# Side-chain changes in a minibinder against methylamine utilization protein

The target was methylamine utilization protein from Paenibacillus, possibly a single domain of it.

Target sequence: MGTSTNKKKEDVGLPVGSSLPSQEIQAFTGELCQLDELDKPSIMIFISMYCSFCIDLLPHLSQIQQEHSDYQLMLFSTGDDDDHRDMIEYFKWNFPVFHMDQSEMENWFNIIQMPFMLVTNQHKVICKGVAYDAVGAAQLISNV

Starting binder sequence: GESDIEILFRIFRRLAIRYLAARNGRRDERDDAPPRPGEFEDEEEALAFLKSIASRFLPEEELYEFFERLMAEVEAEQ

In silico complex, binder last:
């Protein structure tokens, strides 16, 4: 069962147990990812460049990846190519970064709160929730 | 290569330009971007937000000069 942090709204994010959508996305580095064929364990993190909590999360992403090395972190961000190039270079990220519009996050993943995390394995959601830092991410994953 | 502080400066310059543009009320009604969490009532609020998040990346001794430079470049855009 996924983590619930807000009772005022319907559950946010794809339901635990559901499959990733049949969308193909492209990383900043050019690699294509067919989401409904993403079988390796993954930590999908969704952010907006206009969200303060999302910006605050950026310095913690490498720690999250390091602490959960059995998972592949994937960052989805409303930023443009210039944002992503500079962030990857500044933070020395070694995980893929994808552009995704706010509407795509809402339509494909039912994500309206950010920053948001989906943890997946075998293209299915195994847990989900809002994560503001490495401690929050670890708490979410520990419920798996 | 380019120094880390120059890269960070470029990142914050884009954020500052976007945040100040949003405060000017020139939002496209069809804009899907979610600046509602980042929407600011005035310049001072936007600047306070930028200072708050920059402090997470820079030691205090570098913040003053970083922000002075940032504001000079943003004003030059005008």
């Amino acid at each position: 069962m996924g983590t619930s942090t807000n009772k005022k709204k319907e559950d946010v994010g794809l339901p635990v147990g559901s499959s990733l959508p049949s969308q193909e996305i492209q990383a900043f580095t050019g690699e294509l990812c067919q989401l409904d064929e993403l079988d390796k364990p993954s930590i999908m993190i969704f952010i907006s460049m206009y969200c303060s909590f999302c910006i605050d999360l950026l310095p913690h992403l490498s720690q999250i990846q390091q602490e959960h090395s059995d998972y592949q972190l994937m960052l989805f961000s409303t930023g443009d190519d210039d944002d992503h190039r500079d962030m990857i270079e500044y933070f020395k990220w070694n995980f893929p970064v994808f552009h995704m519009d706010q509407s795509e996050m809402e339509n494909w993943f039912n994500i309206i709160q950010m920053p948001f995390m989906l943890v997946t394995n075998q293209h299915k959601v195994i847990c989900k929730g809002v994560a503001y830092d490495a401690v929050g991410a670890a708490q979410l994953i520990s419920n798996v | 290569g380019e120094s880390d502080i120059e890269i960070l400066f470029r990142i914050f310059r884009r954020l500052a330009i976007r945040y100040l543009a949003a405060r000017n009320g020139r939002r496209d009604e069809r804009d899907d971007a979610p600046p509602r969490p980042g929407e600011f009532e005035d310049e001072e609020e936007a600047l306070a937000f930028l200072k708050s998040i920059a402090s997470r990346f820079l030691p205090e001794e570098e913040l003053y000069e970083f922000f002075e430079r940032l504001m000079a470049e943003v004003e030059a855009e005008q």

All structures and binding outcomes described here came from computational prediction, and none was measured.

## The second helix and the loop before it

Round 1 made the substitution Phe57Leu in the binder's second helix, where the ring had rested against target Pro59, Tyr90 and Phe91. Predicted binding was stronger, and the variant became the running best. Leu57 only grazed those residues, but binder Gly38 and Phe40 gained contacts with target Ser52, and binder Phe49 with target Ile55. The smaller side chain may have let neighboring parts of the binder settle closer.

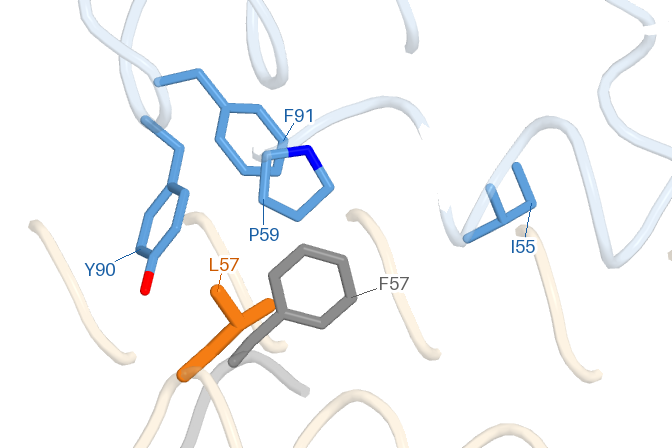
Phe57Leu, with the old side chain in gray, the new one in orange, and target Ile55, Pro59, Tyr90 and Phe91 in blue. In every panel, a dashed line is a polar contact in that particular model; the discussion ignores those that don't recur across predictions.

Round 2 combined Pro35Ser, Arg36Asn and Gly38Pro in the binder's loop. Pro35 had no lasting contact, Arg36 lay against target Gln102 and formed a salt bridge with Glu106, and the Gly38 backbone hydrogen-bonded to target Ser52. The variant scored about level with the running best and was not kept. None of the new residues engaged the target, suggesting that the lost contacts were dispensable or their loss was offset.

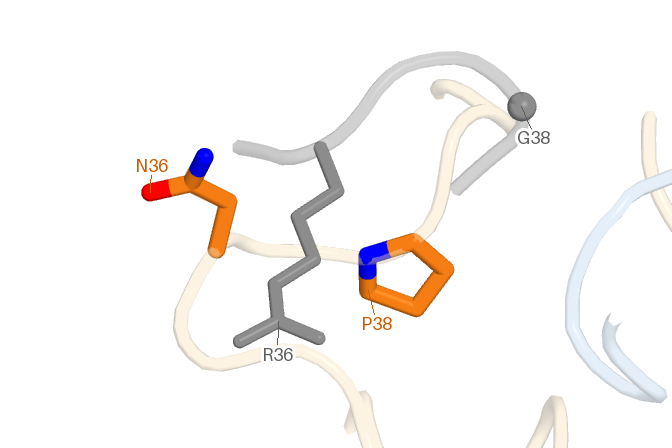
Gly38Pro and Arg36Asn, with the old binder overlaid on the new pose.

Round 3 joined Asp32Ala and Gly38Pro in the loop with Ile53Phe in the second helix. Asp32 had no steady partner, Gly38 bonded to target Ser52, and Ile53 touched target Asp56. The combination was expected to enhance affinity, and all three substitutions entered the running best. Ala32 and Pro38 made no lasting contact, while binder Phe53 lay against target Ile55 and Pro59. An aromatic ring covering that nonpolar patch was a plausible source of the gain, although the loop changes could have contributed.

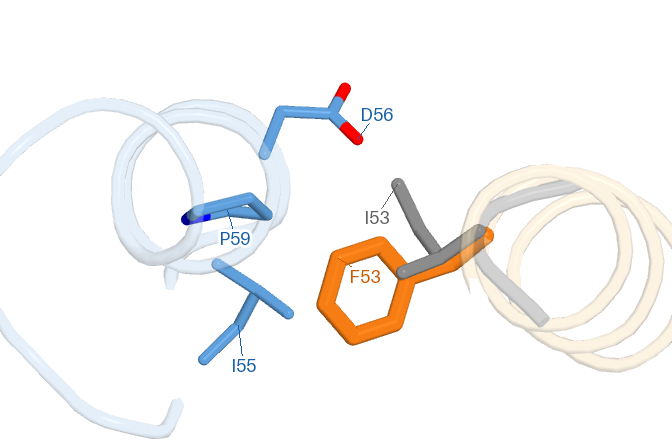
Ile53Phe beside target Ile55, Asp56 and Pro59.

Round 4 replaced that ring on target Ile55 and Pro59 through Phe53Val. Predicted binding was far weaker, so phenylalanine stayed. The pose shifted, Val53 merely brushed target Ser52, and binder Pro37 met target Tyr50. Valine was probably too short to cover the patch.

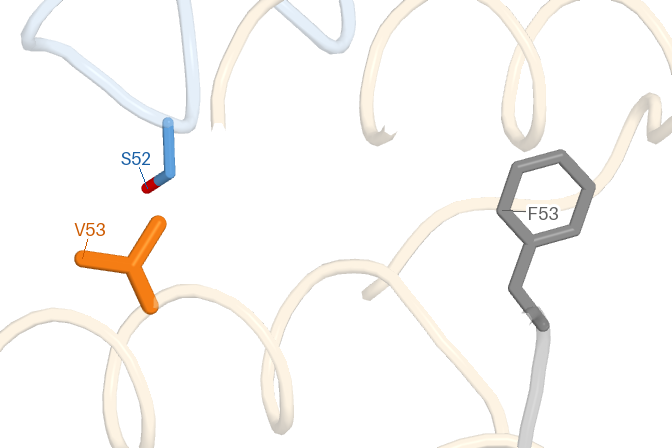
Phe53Val near target Ser52, with the old binder overlaid on the new pose.

## The loop and its flanking helices

Round 5 introduced Leu15Ile in the first helix, with Ala33Leu and Arg36Asn in the loop. Leu15 had touched target Ile55, Ala33 had no steady partner, and Arg36 reached target Gln102 and Glu106. The variant scored far below the running best and was dropped. It could not be placed reliably on the target, and this round alone could not separate the three effects.

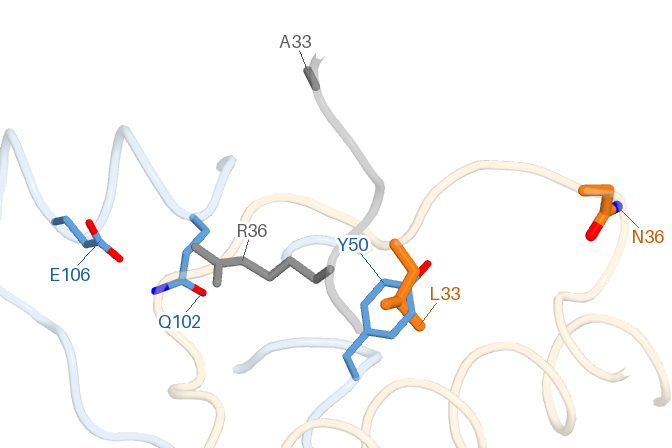
Ala33Leu and Arg36Asn overlaid on the earlier pose, with target Tyr50, Gln102 and Glu106.

Round 6 made Glu39Leu and Phe40Leu in the loop and Phe49Arg in the second helix. Glu39 had touched target Tyr50 and hydrogen-bonded to Ser52, Phe40 rested on that serine, and Phe49 covered target Ser52, Ile55 and Asp56. The set was expected to reduce affinity and was not adopted. Leu39 grazed target Tyr50, Leu40 lost contact, and Arg49 met the target's own Phe53 and paired with its Asp56. Target Met49 gained a contact with binder Leu15 but lost its backbone hydrogen bond to binder Tyr19. The new salt bridge apparently did not repay the lost aromatic packing and hydrogen bonds.

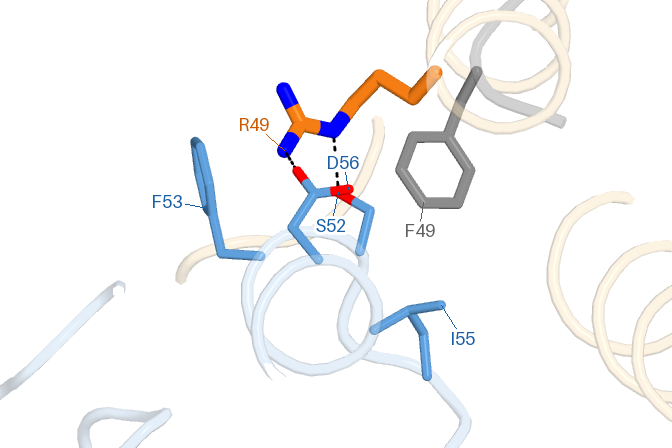
Phe49Arg among target Ser52, Phe53, Ile55 and Asp56.

Round 7 combined Tyr19Phe in the first helix, Arg36Pro in the loop and Arg56Gly in the second helix. Tyr19 had bonded to the target's Met49 backbone and leaned on its Tyr50, while Arg36 and Arg56 paired with target Glu106 and Asp56, respectively. Predicted binding was much weaker, and the running best stood. The binder took a different pose in which none of the new residues held a contact. Loss of the tyrosine hydroxyl, loss of the charges, or a helix loosened by glycine could each have mattered.

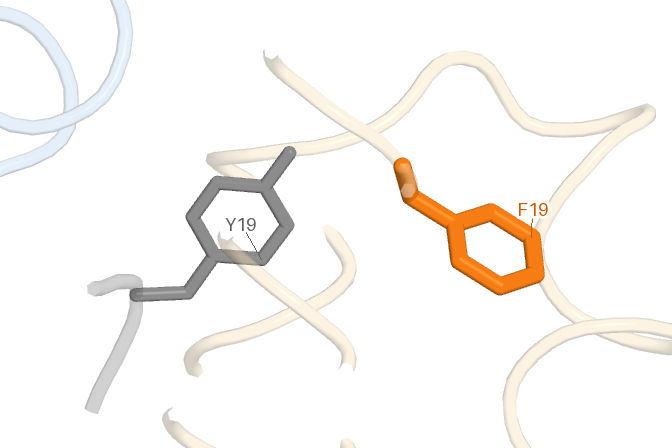
Tyr19Phe, with the old binder overlaid on the new pose.

Round 8 tested Arg36Asn alone, at the loop's contact with target Gln102 and Glu106. Expected affinity was essentially unchanged, and arginine was retained. Asn36 only skimmed target Gln102, so the salt bridge seemed to add little, as is common for ion pairs exposed to water.

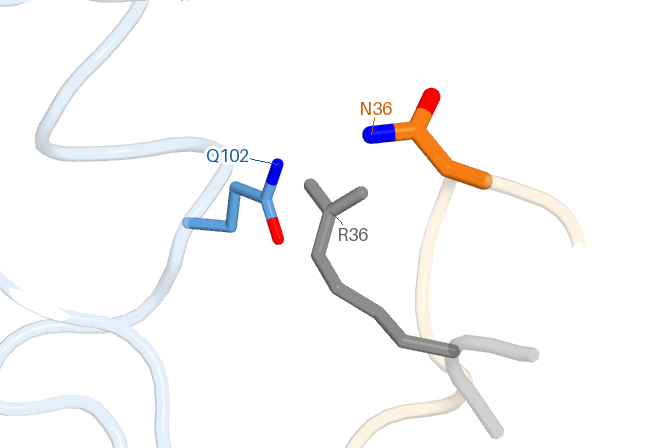
Arg36Asn near target Gln102, with the old binder overlaid on the new pose.

## The first helix and the adjoining loop

Round 9 placed Leu8Phe, Arg10Asn and Leu15Glu in the first helix. Leu8 had touched target Tyr90, Arg10 formed a salt bridge with target Asp86, and Leu15 sat against target Ile55. The variant fell far below the running best in predicted binding and was discarded. No dependable pose emerged. Putting a charge against isoleucine was one possible cause, alongside the lost salt bridge and the added bulk at binder position 8.

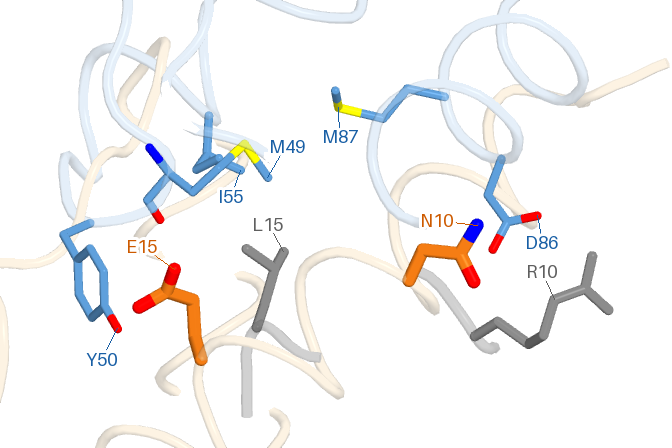
Arg10Asn and Leu15Glu overlaid on the earlier pose, with target Met49, Tyr50, Ile55, Asp86 and Met87.

Round 10 made Arg14Lys in the first helix, where arginine had hydrogen-bonded to the backbone of target Asp82 and paired with target Asp83 and Asp86. Predicted binding held about steady, and the running best kept Arg14. Lysine formed salt bridges with target Asp80 and Asp83. This acidic cluster seemed to offer partners for either positive side chain.

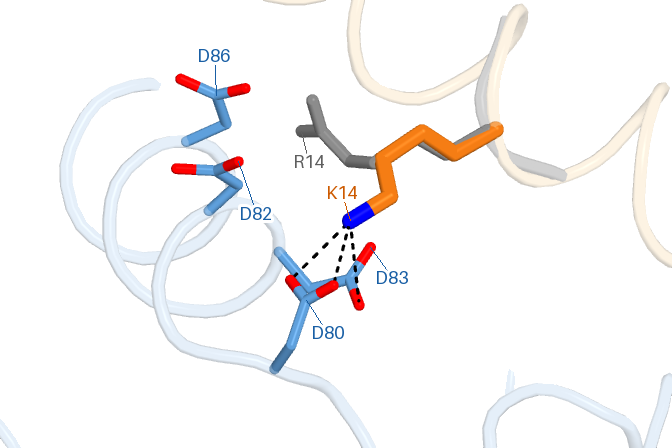
Arg14Lys among target Asp80, Asp82, Asp83 and Asp86.

Round 11 isolated Leu15Ile, at the first helix's contact with target Ile55. It was expected to reduce affinity sharply and was not kept. Ile15 still touched target Ile55, though binder Phe40 lost its contact with target Ser52. These small changes did not explain so large a drop. Isoleucine branches nearer the backbone, which may have disturbed the helix or its packing.

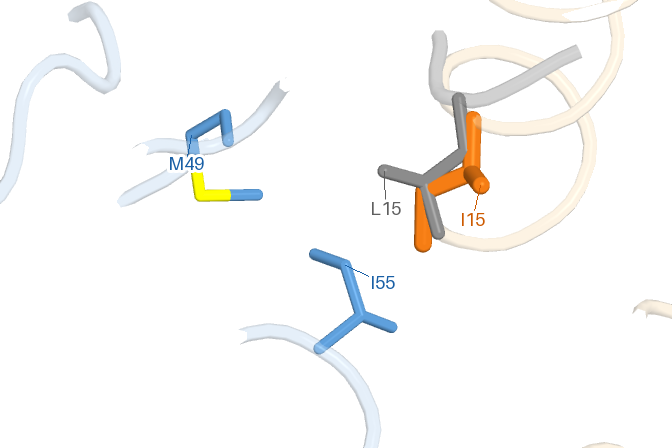
Leu15Ile beside target Met49 and Ile55.

Round 12 reversed a loop charge with Asp31Lys, at a position with no lasting target contact. The variant scored on a par with the running best and was set aside. Lys31 found no steady partner either, which probably explained the indifference to charge.

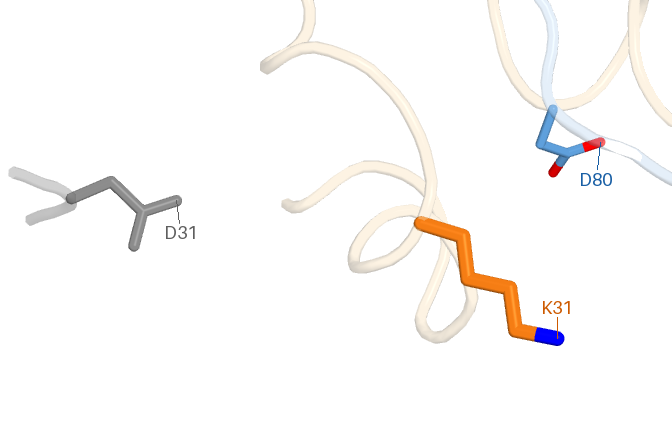
Asp31Lys with target Asp80, the old binder overlaid on the new pose.

Round 13 tested Ala33Leu alone, at another loop position with no lasting target contact. Predicted binding was far weaker, and alanine stayed. The complex could not be modelled with confidence, and the contacts offered no explanation, though a larger side chain might have altered the loop's shape. Either this substitution or Leu15Ile could thus have accounted for the drop in round 5.

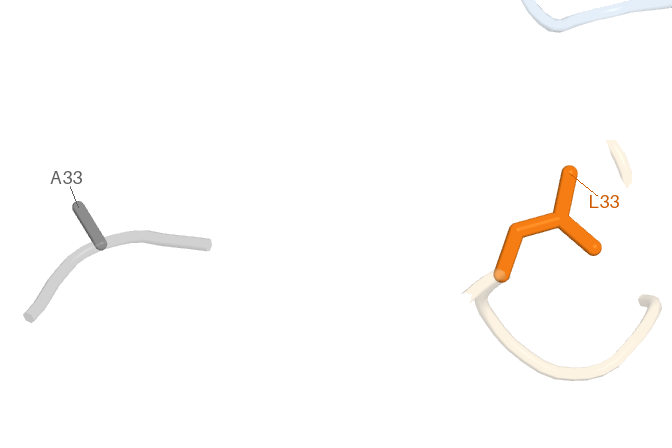
Ala33Leu overlaid on the earlier pose.

Round 14 made Asp4Trp near the start of the first helix, where aspartate had touched target Tyr90 and paired with target Lys92. The variant scored far below the running best and was dropped. No reliable binding arrangement was found. Tryptophan removed the charge facing the lysine and added considerable bulk, and either could have unsettled this end of the interface.

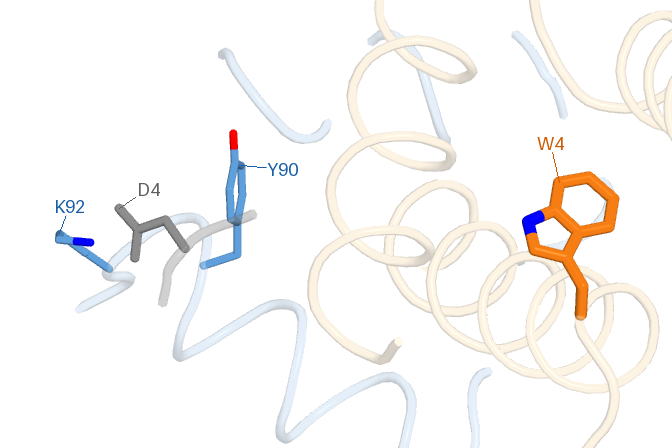
Asp4Trp overlaid on the earlier pose, with target Tyr90 and Lys92.

Round 15 introduced Ala22Ile farther along the first helix, where alanine had no steady target partner. Expected affinity hardly moved, and the substitution was not carried forward. Ile22 also stayed clear of the target, so there seemed to be room for it but nothing to gain.

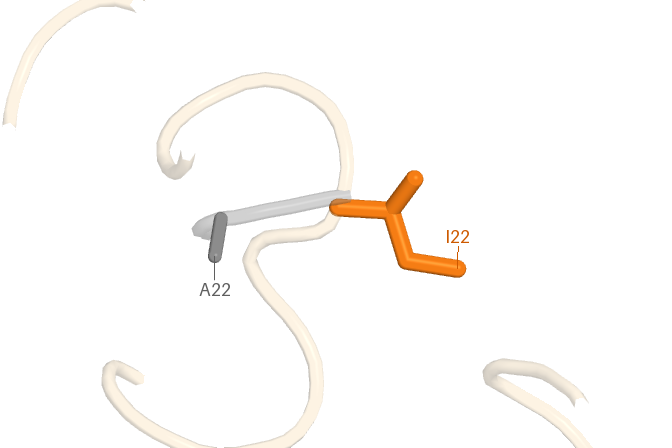
Ala22Ile in the binder.

Round 16 made Glu39Val in the loop, where glutamate had lain against target Tyr50 and hydrogen-bonded to target Ser52. Predicted binding was about the same, leaving the running best unchanged. Val39 kept the tyrosine contact without the hydrogen bonds. Those bonds therefore looked dispensable, which hinted that the phenylalanine substitutions had mattered more in round 6.

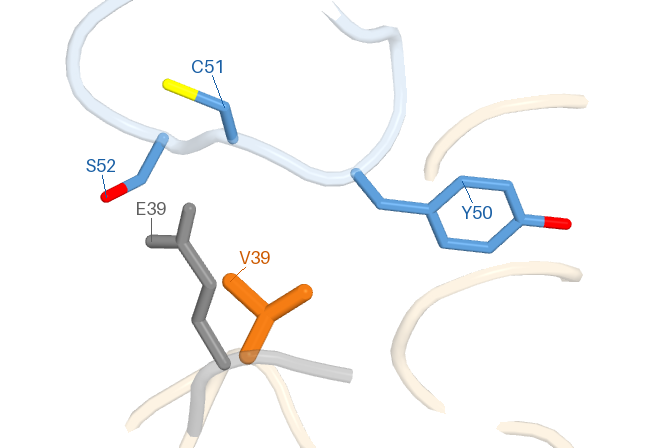
Glu39Val beside target Tyr50, Cys51 and Ser52.

Round 17 combined Leu8Lys and Arg18Tyr in the first helix with Arg36Asn in the loop. Leu8 had touched target Tyr90, Arg18 lay along target Met49 and Tyr50 while pairing with Asp83, and Arg36 reached target Gln102 and Glu106. The set was expected to reduce affinity greatly and was discarded. Its pose was too uncertain to assign contacts. Since Arg36Asn alone had been neutral, the likelier causes were the new charge at binder position 8, the lost charge at 18, or both.

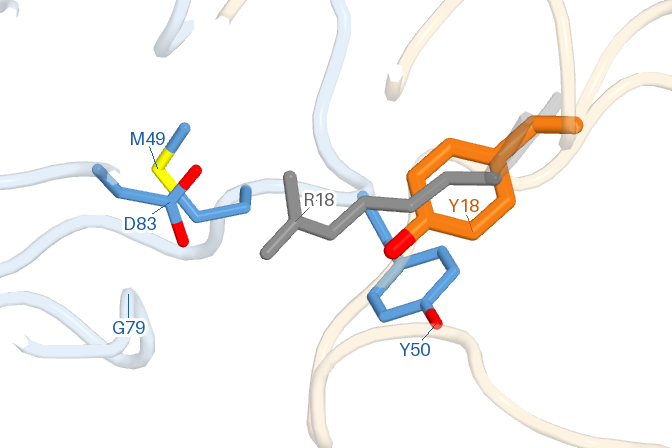
Arg18Tyr overlaid on the earlier pose, with target Met49, Tyr50, Gly79 and Asp83.

## The surface around target Tyr90

Round 18 made Ile7Arg in the first helix, where isoleucine had nestled against target Asp86, Glu89 and Tyr90. Predicted binding was far weaker, so Ile7 remained. The variant had no trustworthy pose. Despite the acids nearby, the site appeared to need compact nonpolar packing more than a long, charged side chain.

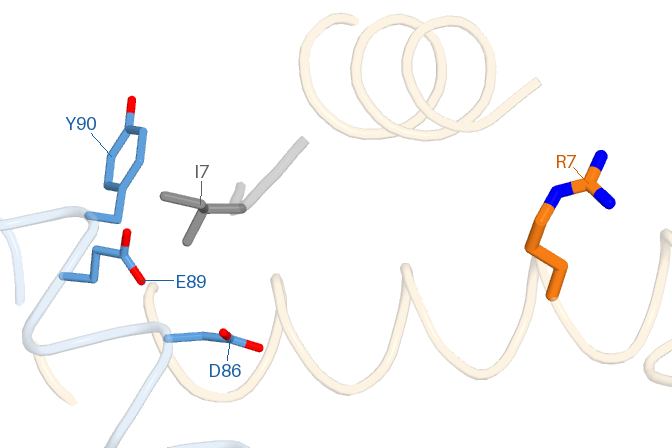
Ile7Arg overlaid on the earlier pose, with target Asp86, Glu89 and Tyr90.

Round 19 used Asp4Glu to lengthen the first-helix acid that met target Tyr90 and Lys92. The variant scored about even with the running best and did not replace it. Glu4 preserved both the packing and the salt bridge, although binder Leu57 lost contact with target Pro59. Set beside Asp4Trp, this suggested that the position suited an acid of either length.

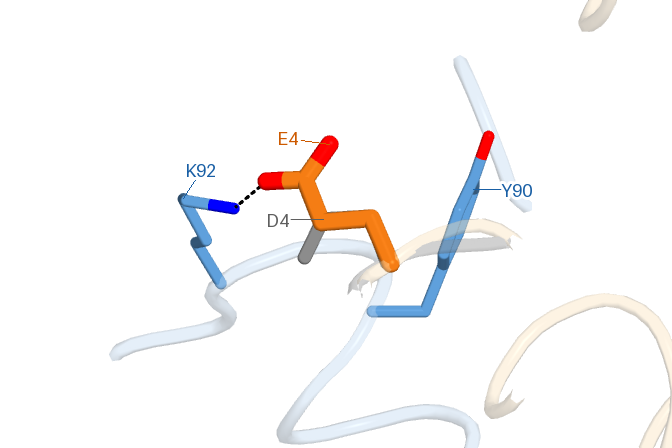
Asp4Glu beside target Tyr90 and Lys92.

## The whole interface

The best design overall came from round 3 and carried Asp32Ala, Gly38Pro, Ile53Phe and Phe57Leu. Its predicted binding was far stronger than that of the starting design, and its interface was modelled with confidence.

Final binder sequence: GESDIEILFRIFRRLAIRYLAARNGRRDERDAAPPRPPEFEDEEEALAFLKSFASRLLPEEELYEFFERLMAEVEAEQ

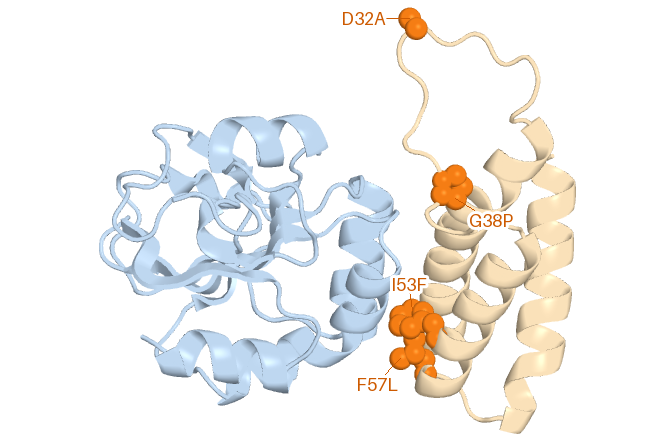
The final complex, with the target in pale blue, the binder in pale orange, and side chains that differ from the start as orange spheres.

The predictions favored a first helix that combined nonpolar packing with complementary charges. Binder Ile7, Leu8 and Ile11 gathered around target Tyr90, and an acid at binder position 4 faced target Lys92. Binder Arg10, Arg14 and Arg18 met target Asp83 and Asp86, with lysine serving about as well at 14. Leucine was preferred at binder position 15, against target Ile55, and binder Tyr19 bonded to the target's Met49 backbone. Positions 8, 10, 18 and 19 were changed only in combination, and 11 not at all, so their individual needs remained less certain.

On the second helix, the predictions favored phenylalanine at 53 over target Ile55 and Pro59, leucine in preference to phenylalanine at 57, and probably a retained ring at 49. The salt bridge from binder Arg36 and the hydrogen bonds from binder Glu39 appeared optional. The binder changes to avoid, each predicted to weaken binding greatly on its own, were tryptophan at 4, arginine at 7, isoleucine at 15, valine at 53, and leucine at 33, even though that loop position had no steady contact with the target.